The target was heat-shock protein 15.

Target sequence: MNYKISTEPGARLRIDKWLWAARFFKTRSLATDAVEKGRVRIGGATVKPAKDVRVGDLVEIEIERIVWQIQVLGVCDVRGPASVAQTLYAETEEGRQKRQQENERRKTYREPAAELHGRPTKRDRRVIDKFSREG

Starting minibinder sequence: DSAIIEMLKYMLVGVYMMIRMLRRMLESIPDRNSEEYRMIERQIEMLRAMARRLERMLREERAANQ

Modelled complex:
Amino acid sequence: MNYKISTEPGARLRIDKWLWAARFFKTRSLATDAVEKGRVRIGGATVKPAKDVRVGDLVEIEIERIVWQIQVLGVCDVRGPASVAQTLYAETEEGRQKRQQENERRKTYREPAAELHGRPTKRDRRVIDKFSREG
Amino acid sequence: DSAIIEMLKYMLVGVYMMIRMLRRMLESIPDRNSEEYRMIERQIEMLRAMARRLERMLREERAANQ
Repeated sequence: MNYKISTEPGARLRIDKWLWAARFFKTRSLATDAVEKGRVRIGGATVKPAKDVRVGDLVEIEIERIVWQIQVLGVCDVRGPASVAQTLYAETEEGRQKRQQENERRKTYREPAAELHGRPTKRDRRVIDKFSREG
Repeated sequence: DSAIIEMLKYMLVGVYMMIRMLRRMLESIPDRNSEEYRMIERQIEMLRAMARRLERMLREERAANQ
């Protein structure tokens, strides 16, 4: 295949190109703009678009108010299909746990108003109406 | 970065690559109640626990090196 993915220690690529190749942004310009606006952090610090990201780095990416925390697993200077791009990173366990905690917080916040949340059955609304007048 | 920080980064990359490999193996096993499927799920969970420990160690090491 034409996609040379480098996973060796020390492999690196400028962050704006990496974000585009990993498909976090549709174009290089969008990736560069996001980095310039401080929406991308490497190791907890904002960076310039030409800053290299390296295999093993922790990257945080804000897209539409959602922050993704990922670890870089590889670099590729070509933008391939989604299946290739997904091999370039993994969401960290910390990032995964933060999303789960936020989801649980949102469930608690919404429980008085969200009638069907705790009911896994697809039974009719008549049963639900009987139980679900807000708690 | 210190040699310890670099070592922890490499270990984390390896753990996540192993998790990915095991998840692909799960996709090829049709019976989700089989012992084979359950064994691989346990292995993935053990690897995720290792990842959490390594992530904590990396945070602590970076804080010590400010």

All structures and binding effects described here were computed, and would need to be confirmed by experiment.

## Variant 1: R48M

The binder mutation R48M was predicted to be severely damaging. In the starting design, R48 on helix 2 lay against target E93 and formed a salt bridge with it, despite the nearby positive charge of target R96. With methionine, the binder could not be placed reliably. Losing the charge pair probably cost more than relieving the repulsion gained.

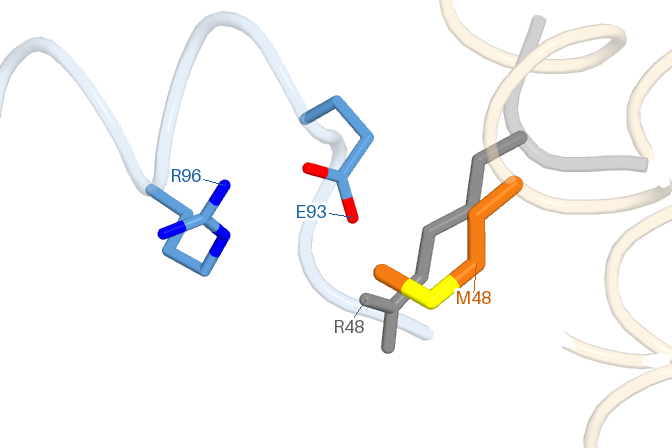
R48M beside target E93 and R96, with the old side chain in gray, the new one in orange and target residues in blue. The close-ups each come from a single predicted structure, whose polar contacts are dashed; the description keeps to bonds found in a majority of the models.

## Variant 2: L12W

The calculation strongly disfavored L12W. Leucine at this helix 1 position only grazed target Q71, whereas tryptophan pressed against both Q71 and T92. The added contact did not make a better design, perhaps because the rigid indole was too bulky for the site.

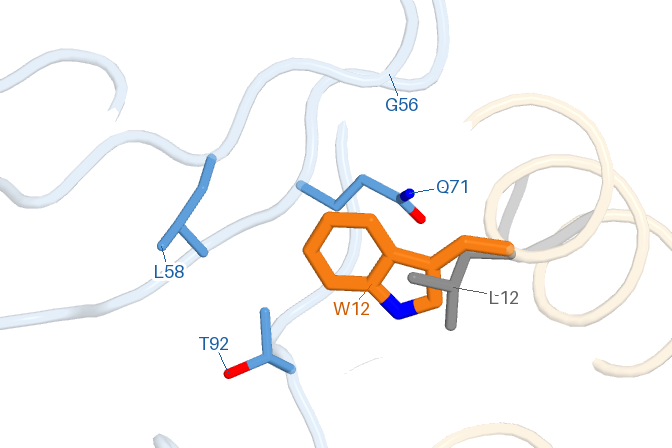
L12W with target G56, L58, Q71 and T92.

## Variant 3: E55D

E55D was predicted to be highly damaging. From helix 2, E55 had rested against target T92 and E93 and hydrogen-bonded to the backbone of E93 and E94. The variant had no dependable bound arrangement. Aspartate keeps the charge but is one methylene shorter, which suggested that the carboxylate needed the full reach of glutamate.

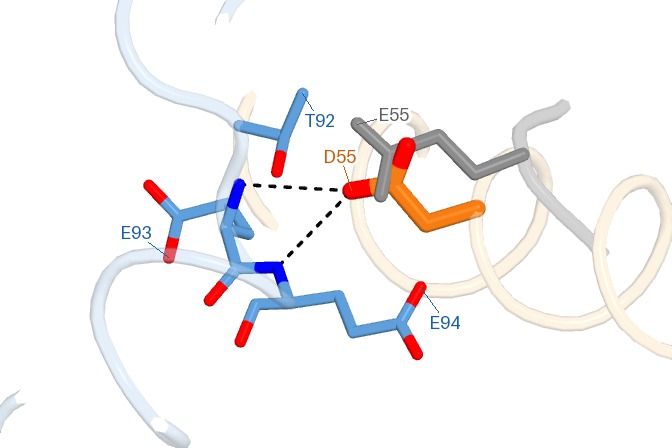
E55D beside target T92, E93 and E94.

## Variant 4: R52N

R52N was heavily disfavored by the calculation. One helical turn from binder R48, R52 had also packed against target E93 and paired with its charge. Short, neutral asparagine cannot form that salt bridge, a plausible reason why the variant's placement on the target became uncertain.

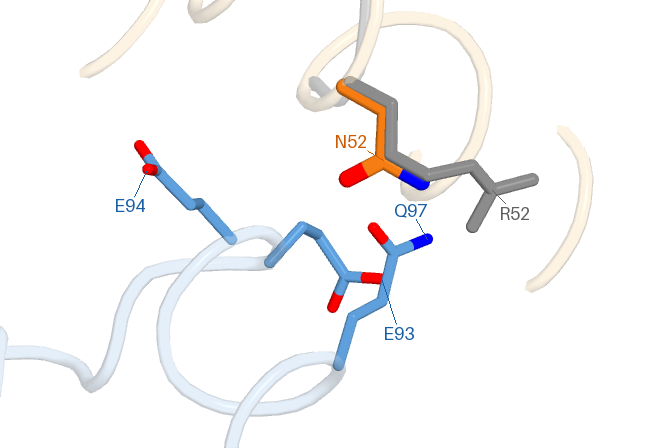
R52N, overlaid on the earlier design's pose, with target E93, E94 and Q97.

## Variant 5: Y10F

Y10F was predicted to be tolerated but offered no clear gain, so the starting design remained the incumbent. Tyrosine on helix 1 lay against target P9; phenylalanine kept that contact and also touched target V55. The ring appeared sufficient here without the hydroxyl.

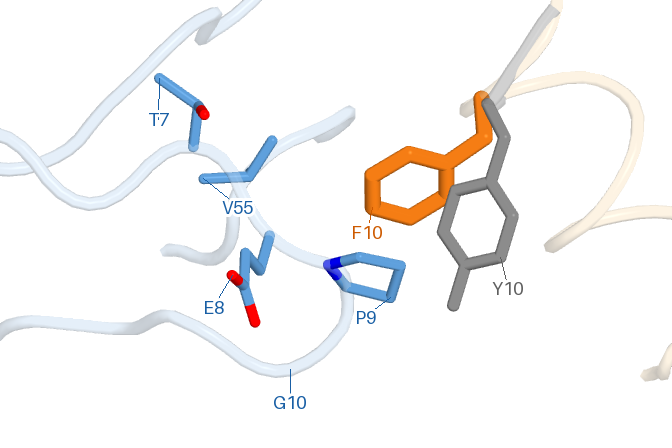
Y10F with target T7, E8, P9, G10 and V55.

## Variant 6: M11A

M11A was predicted to be advantageous and was carried forward. Neither methionine nor alanine at this helix 1 position made lasting contact with the target, although the neighboring binder residue Y10 gained packing against target V55. Alanine's high helix propensity or a small adjustment of the helix may have helped, but no direct contact explained the result.

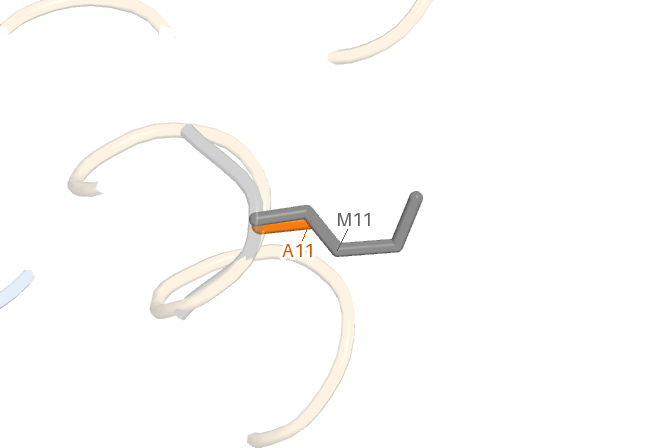
M11A on the binder, with no target residue near enough to draw.

## Variant 7: L12V

Against the new incumbent, L12V was disfavored by the calculation. Leucine now packed against target Q71, and valine did the same, so the contacts did not account for the difference. Valine's branching next to the backbone generally suits helices less well and may have been a liability in helix 1.

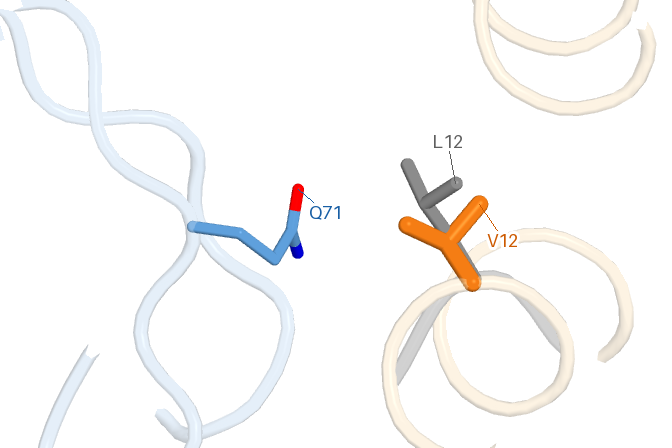
L12V next to target Q71.

## Variant 8: L12Q

L12Q was predicted to be damaging. Glutamine exchanged leucine's packing against target Q71 for a hydrogen bond to the same residue. A polar group must shed water to make such a bond, so the net return can be small. Together with the tryptophan and valine results, this suggested a preference for a medium-sized, helix-friendly hydrophobic side chain.

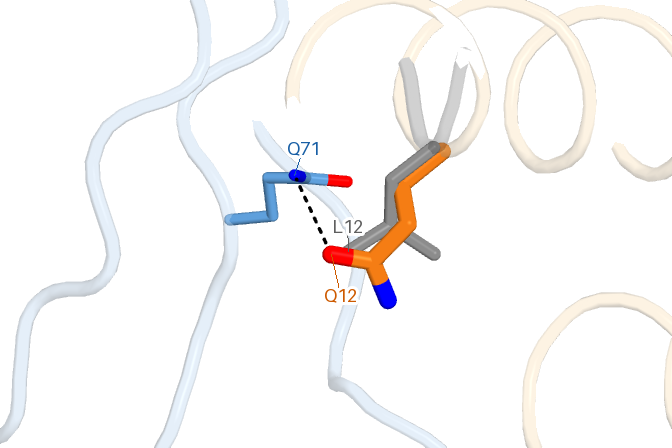
L12Q next to target Q71.

## Variant 9: R48W

The calculation sharply disfavored R48W. In the incumbent, R48 lay against target E93 and R96 and kept its salt bridge to E93; with tryptophan, no trustworthy bound model emerged. Both a flexible and an aromatic hydrophobic replacement had now fared badly, pointing to the positive charge as the likely requirement.

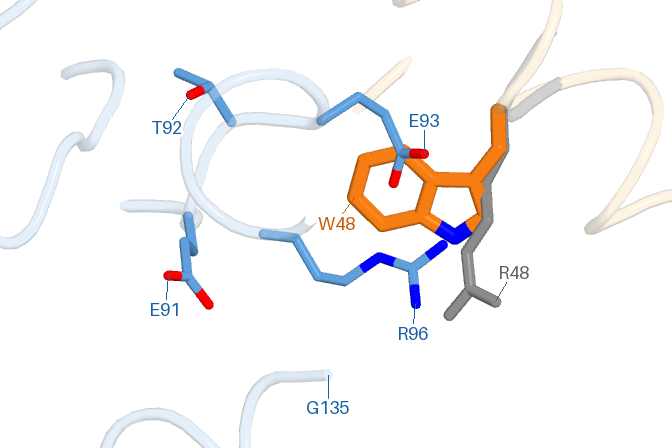
R48W, overlaid on the earlier design's pose, with target E91, T92, E93, R96 and G135.

## Variant 10: R62W

R62W was predicted to be roughly neutral and was not kept. Near the end of helix 2, arginine had only brushed target L58. Tryptophan hydrogen-bonded to the backbone of target F24 and packed against I63 and E64, but the binder was modelled in a different pose. These contacts therefore belonged to an alternative arrangement and could not be read as additions to the existing interface.

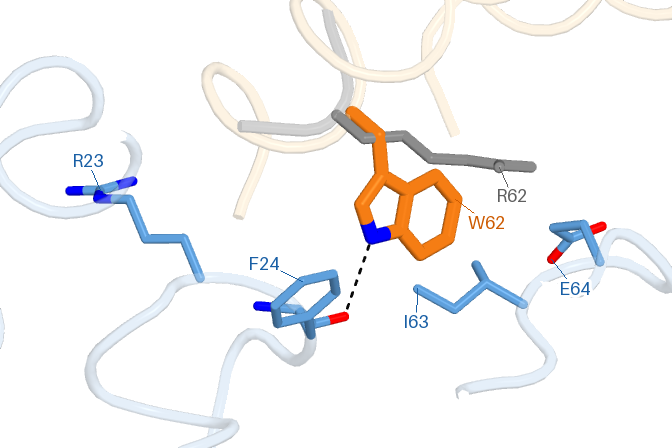
R62W with target R23, F24, I63 and E64, the old binder overlaid on the new pose.

## Variant 11: R20N

R20N was favored by the calculation and joined M11A in the incumbent. Arginine on helix 1 had packed against target T87 and hydrogen-bonded to its backbone. Asparagine bonded instead to the backbone of target Y89, in a strand, where a short amide may have fitted with less loss of flexibility. The gain came even though binder K9 lost its salt bridge to target D57 and binder L12 its packing against target Q71.

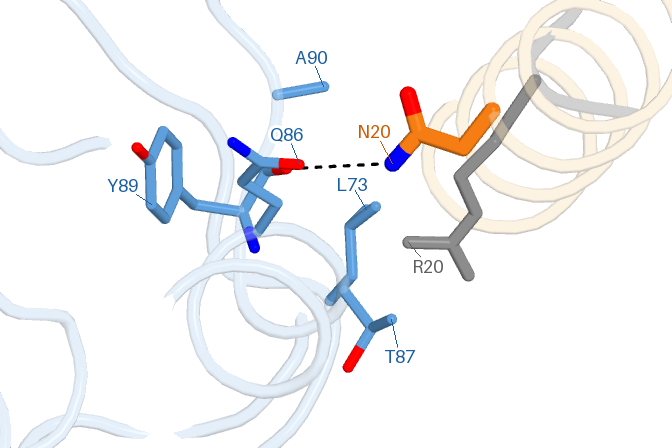
R20N with target L73, Q86, T87, Y89 and A90.

## Variant 12: R23N

R23N was predicted to be tolerated, leaving the incumbent unchanged. Binder R23, on helix 1, had sat near the like charge of target R96. Asparagine made no persistent target contact, while binder L12 regained its packing against target Q71. Removing the apparent repulsion brought no clear benefit, possibly because solvent already screened it.

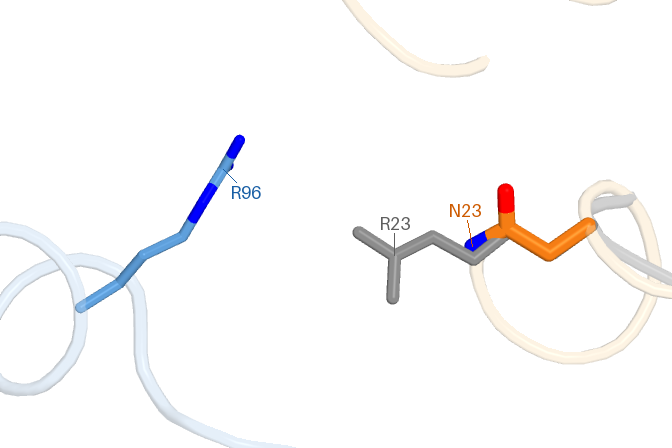
Binder R23N near target R96.

## Variant 13: V13T

The calculation disfavored V13T. Valine on helix 1 had nestled against target V55, Q71 and L73, and threonine retained only L73. The two side chains are similar in shape, so the likely cost was a hydroxyl on a largely nonpolar patch. Recovery of the binder's K9 salt bridge to target D57 and its L12 contact with target Q71 did not compensate.

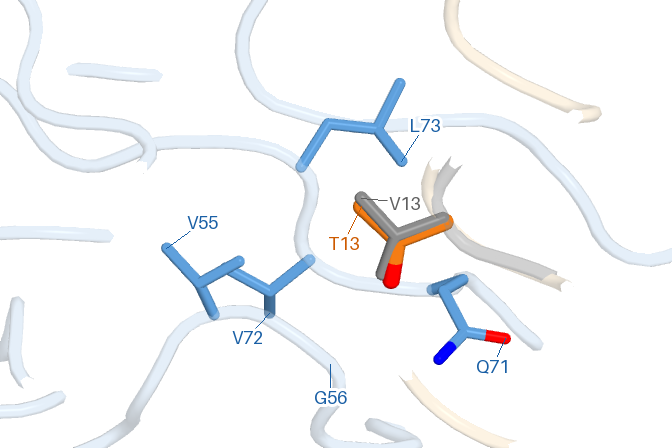
V13T with target V55, G56, Q71, V72 and L73.

## Variant 14: N20F

N20F was predicted to be damaging. Phenylalanine leaned on target T87 but could not make asparagine's hydrogen bond to the target Y89 backbone. Binder M17 also lost contact with target L73, although binder K9 paired with target D57 again. Arginine and phenylalanine both reached T87 and both trailed asparagine, suggesting that the compact link to Y89 was more useful.

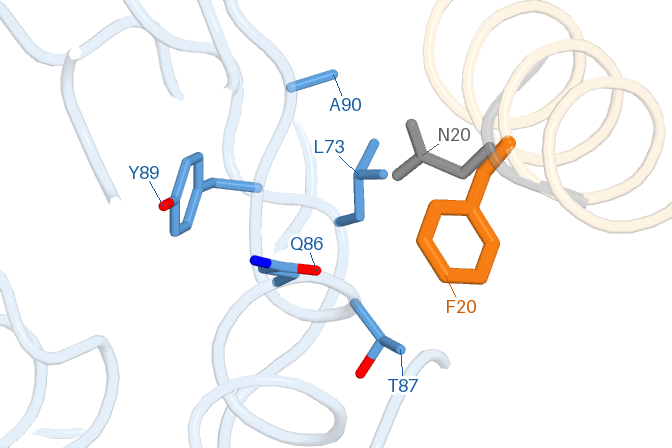
N20F with target L73, Q86, T87, Y89 and A90.

## Variant 15: L26Q

The calculation was indifferent to L26Q, which was not retained. Neither side chain at this helix 1 position engaged the target consistently. Binder R24 gained a hydrogen bond to the backbone of target S83, with no evident benefit.

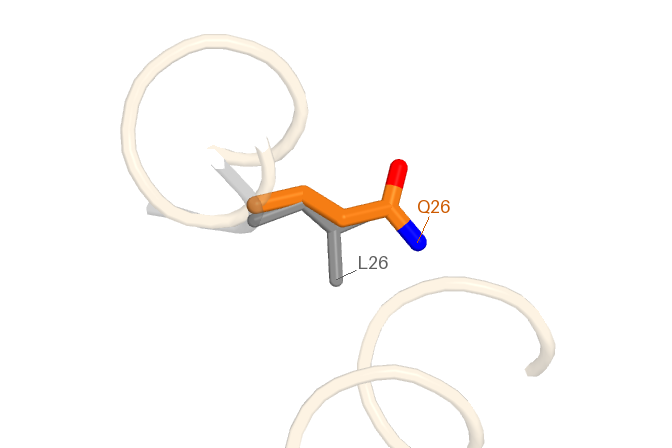
L26Q on the binder, with no target residue within drawing range.

## Variant 16: R24S

R24S was predicted to be tolerated without displacing the incumbent. Arginine on helix 1 had made only glancing contact with target T87, so little was apparently lost when serine made none that lasted. Elsewhere, binder L12 packed against target Q71 and binder R48 gained a salt bridge to target E134.

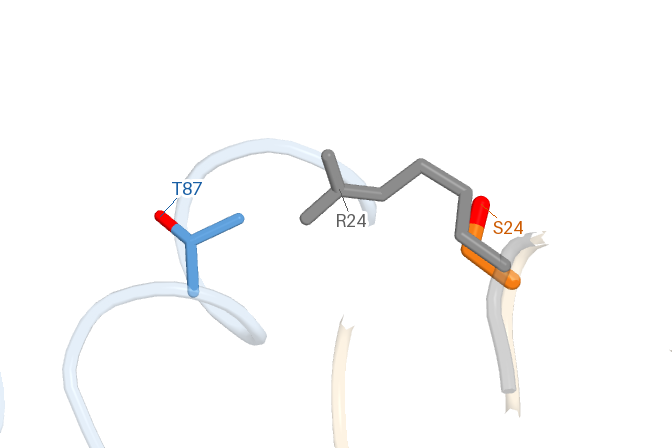
R24S near target T87.

## Variant 17: R23H

R23H made little difference in the calculation and was set aside. Like asparagine, histidine removed the close approach of positive charges at target R96 and found no stable target partner, while binder L12 again met target Q71. Binder position 23 appeared permissive in this background.

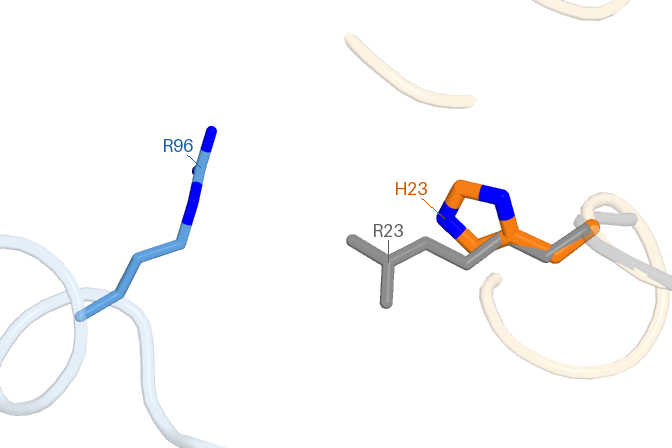
Binder R23H near target R96.

## Variant 18: Y16R

Y16R was predicted to be neutral, and the incumbent stood. Tyrosine on helix 1 had packed against target Q71, L73, A90 and T92 and hydrogen-bonded to the E93 backbone. Arginine preserved the packing but bonded to Q71 instead. The backbones of binder K9 and V13 also gained hydrogen bonds to target Q71, and binder E55 gained packing against target T92. These additions may have been offset by the lost bond or the cost of ordering a long side chain.

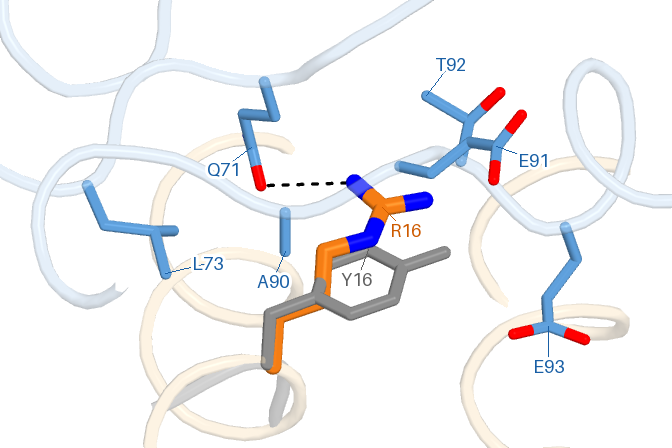
Y16R with target Q71, L73, A90, E91, T92 and E93.

## Variant 19: Y16N

Y16N was predicted to be advantageous and was adopted. Asparagine hydrogen-bonded to target Q71 and stayed against L73 and A90, giving up tyrosine's packing against Q71 and T92 and its bond to the E93 backbone. Binder K9 regained its salt bridge to target D57 and formed a backbone hydrogen bond to target Q71, against which binder L12 packed again. Since arginine had also bonded to Q71, that bond alone was an unlikely explanation; the smaller amide may have let helix 1 settle more comfortably.

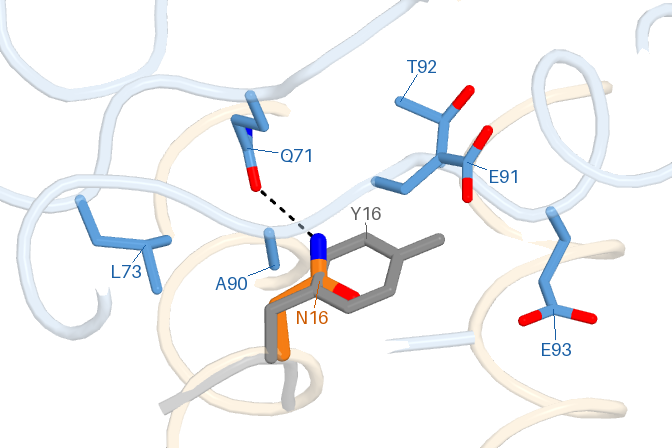
Y16N with target Q71, L73, A90, E91, T92 and E93.

## The final design and the target's preferences

The best design was M11A/Y16N/R20N, which the calculation strongly favored over the start and whose interface was modelled with confidence.

Final sequence: DSAIIEMLKYALVGVNMMINMLRRMLESIPDRNSEEYRMIERQIEMLRAMARRLERMLREERAANQ

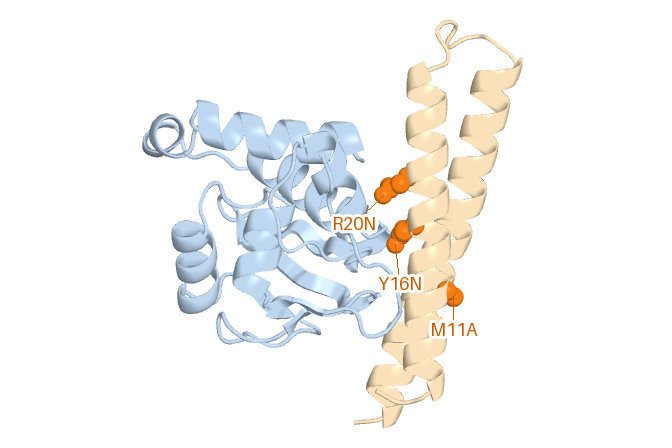
The whole final complex, with the target in pale blue, the binder in pale orange and the M11A/Y16N/R20N side chains as orange spheres.

On binder helix 1, the predictions favored nonpolar packing combined with short polar side chains. V13 and M17 covered target L73, while the amides of N16 and N20 bonded to target Q71 and the Y89 backbone, respectively. Leucine was the best residue tried at binder position 12, and either tyrosine or phenylalanine at 10 suited target P9. Alanine was preferred to methionine at 11, away from direct contact. Binder K9 paired with target D57, though that bridge came and went without tracking the outcomes. Binder R23 reached target R133 and E134 in the final model, but had been replaceable earlier.

On helix 2, the predictions favored long, charged side chains: R48 and R52 to pair with target E93, and E55 to reach the backbone of target E93 and E94. Binder R59 added a salt bridge to target E94, but was never varied. The changes most to avoid were removing the charge at binder position 48 or 52, shortening E55 and placing tryptophan at 12. Smaller but clear predicted penalties came from valine or glutamine at 12, a hydroxyl at 13 and phenylalanine in place of the amide at 20.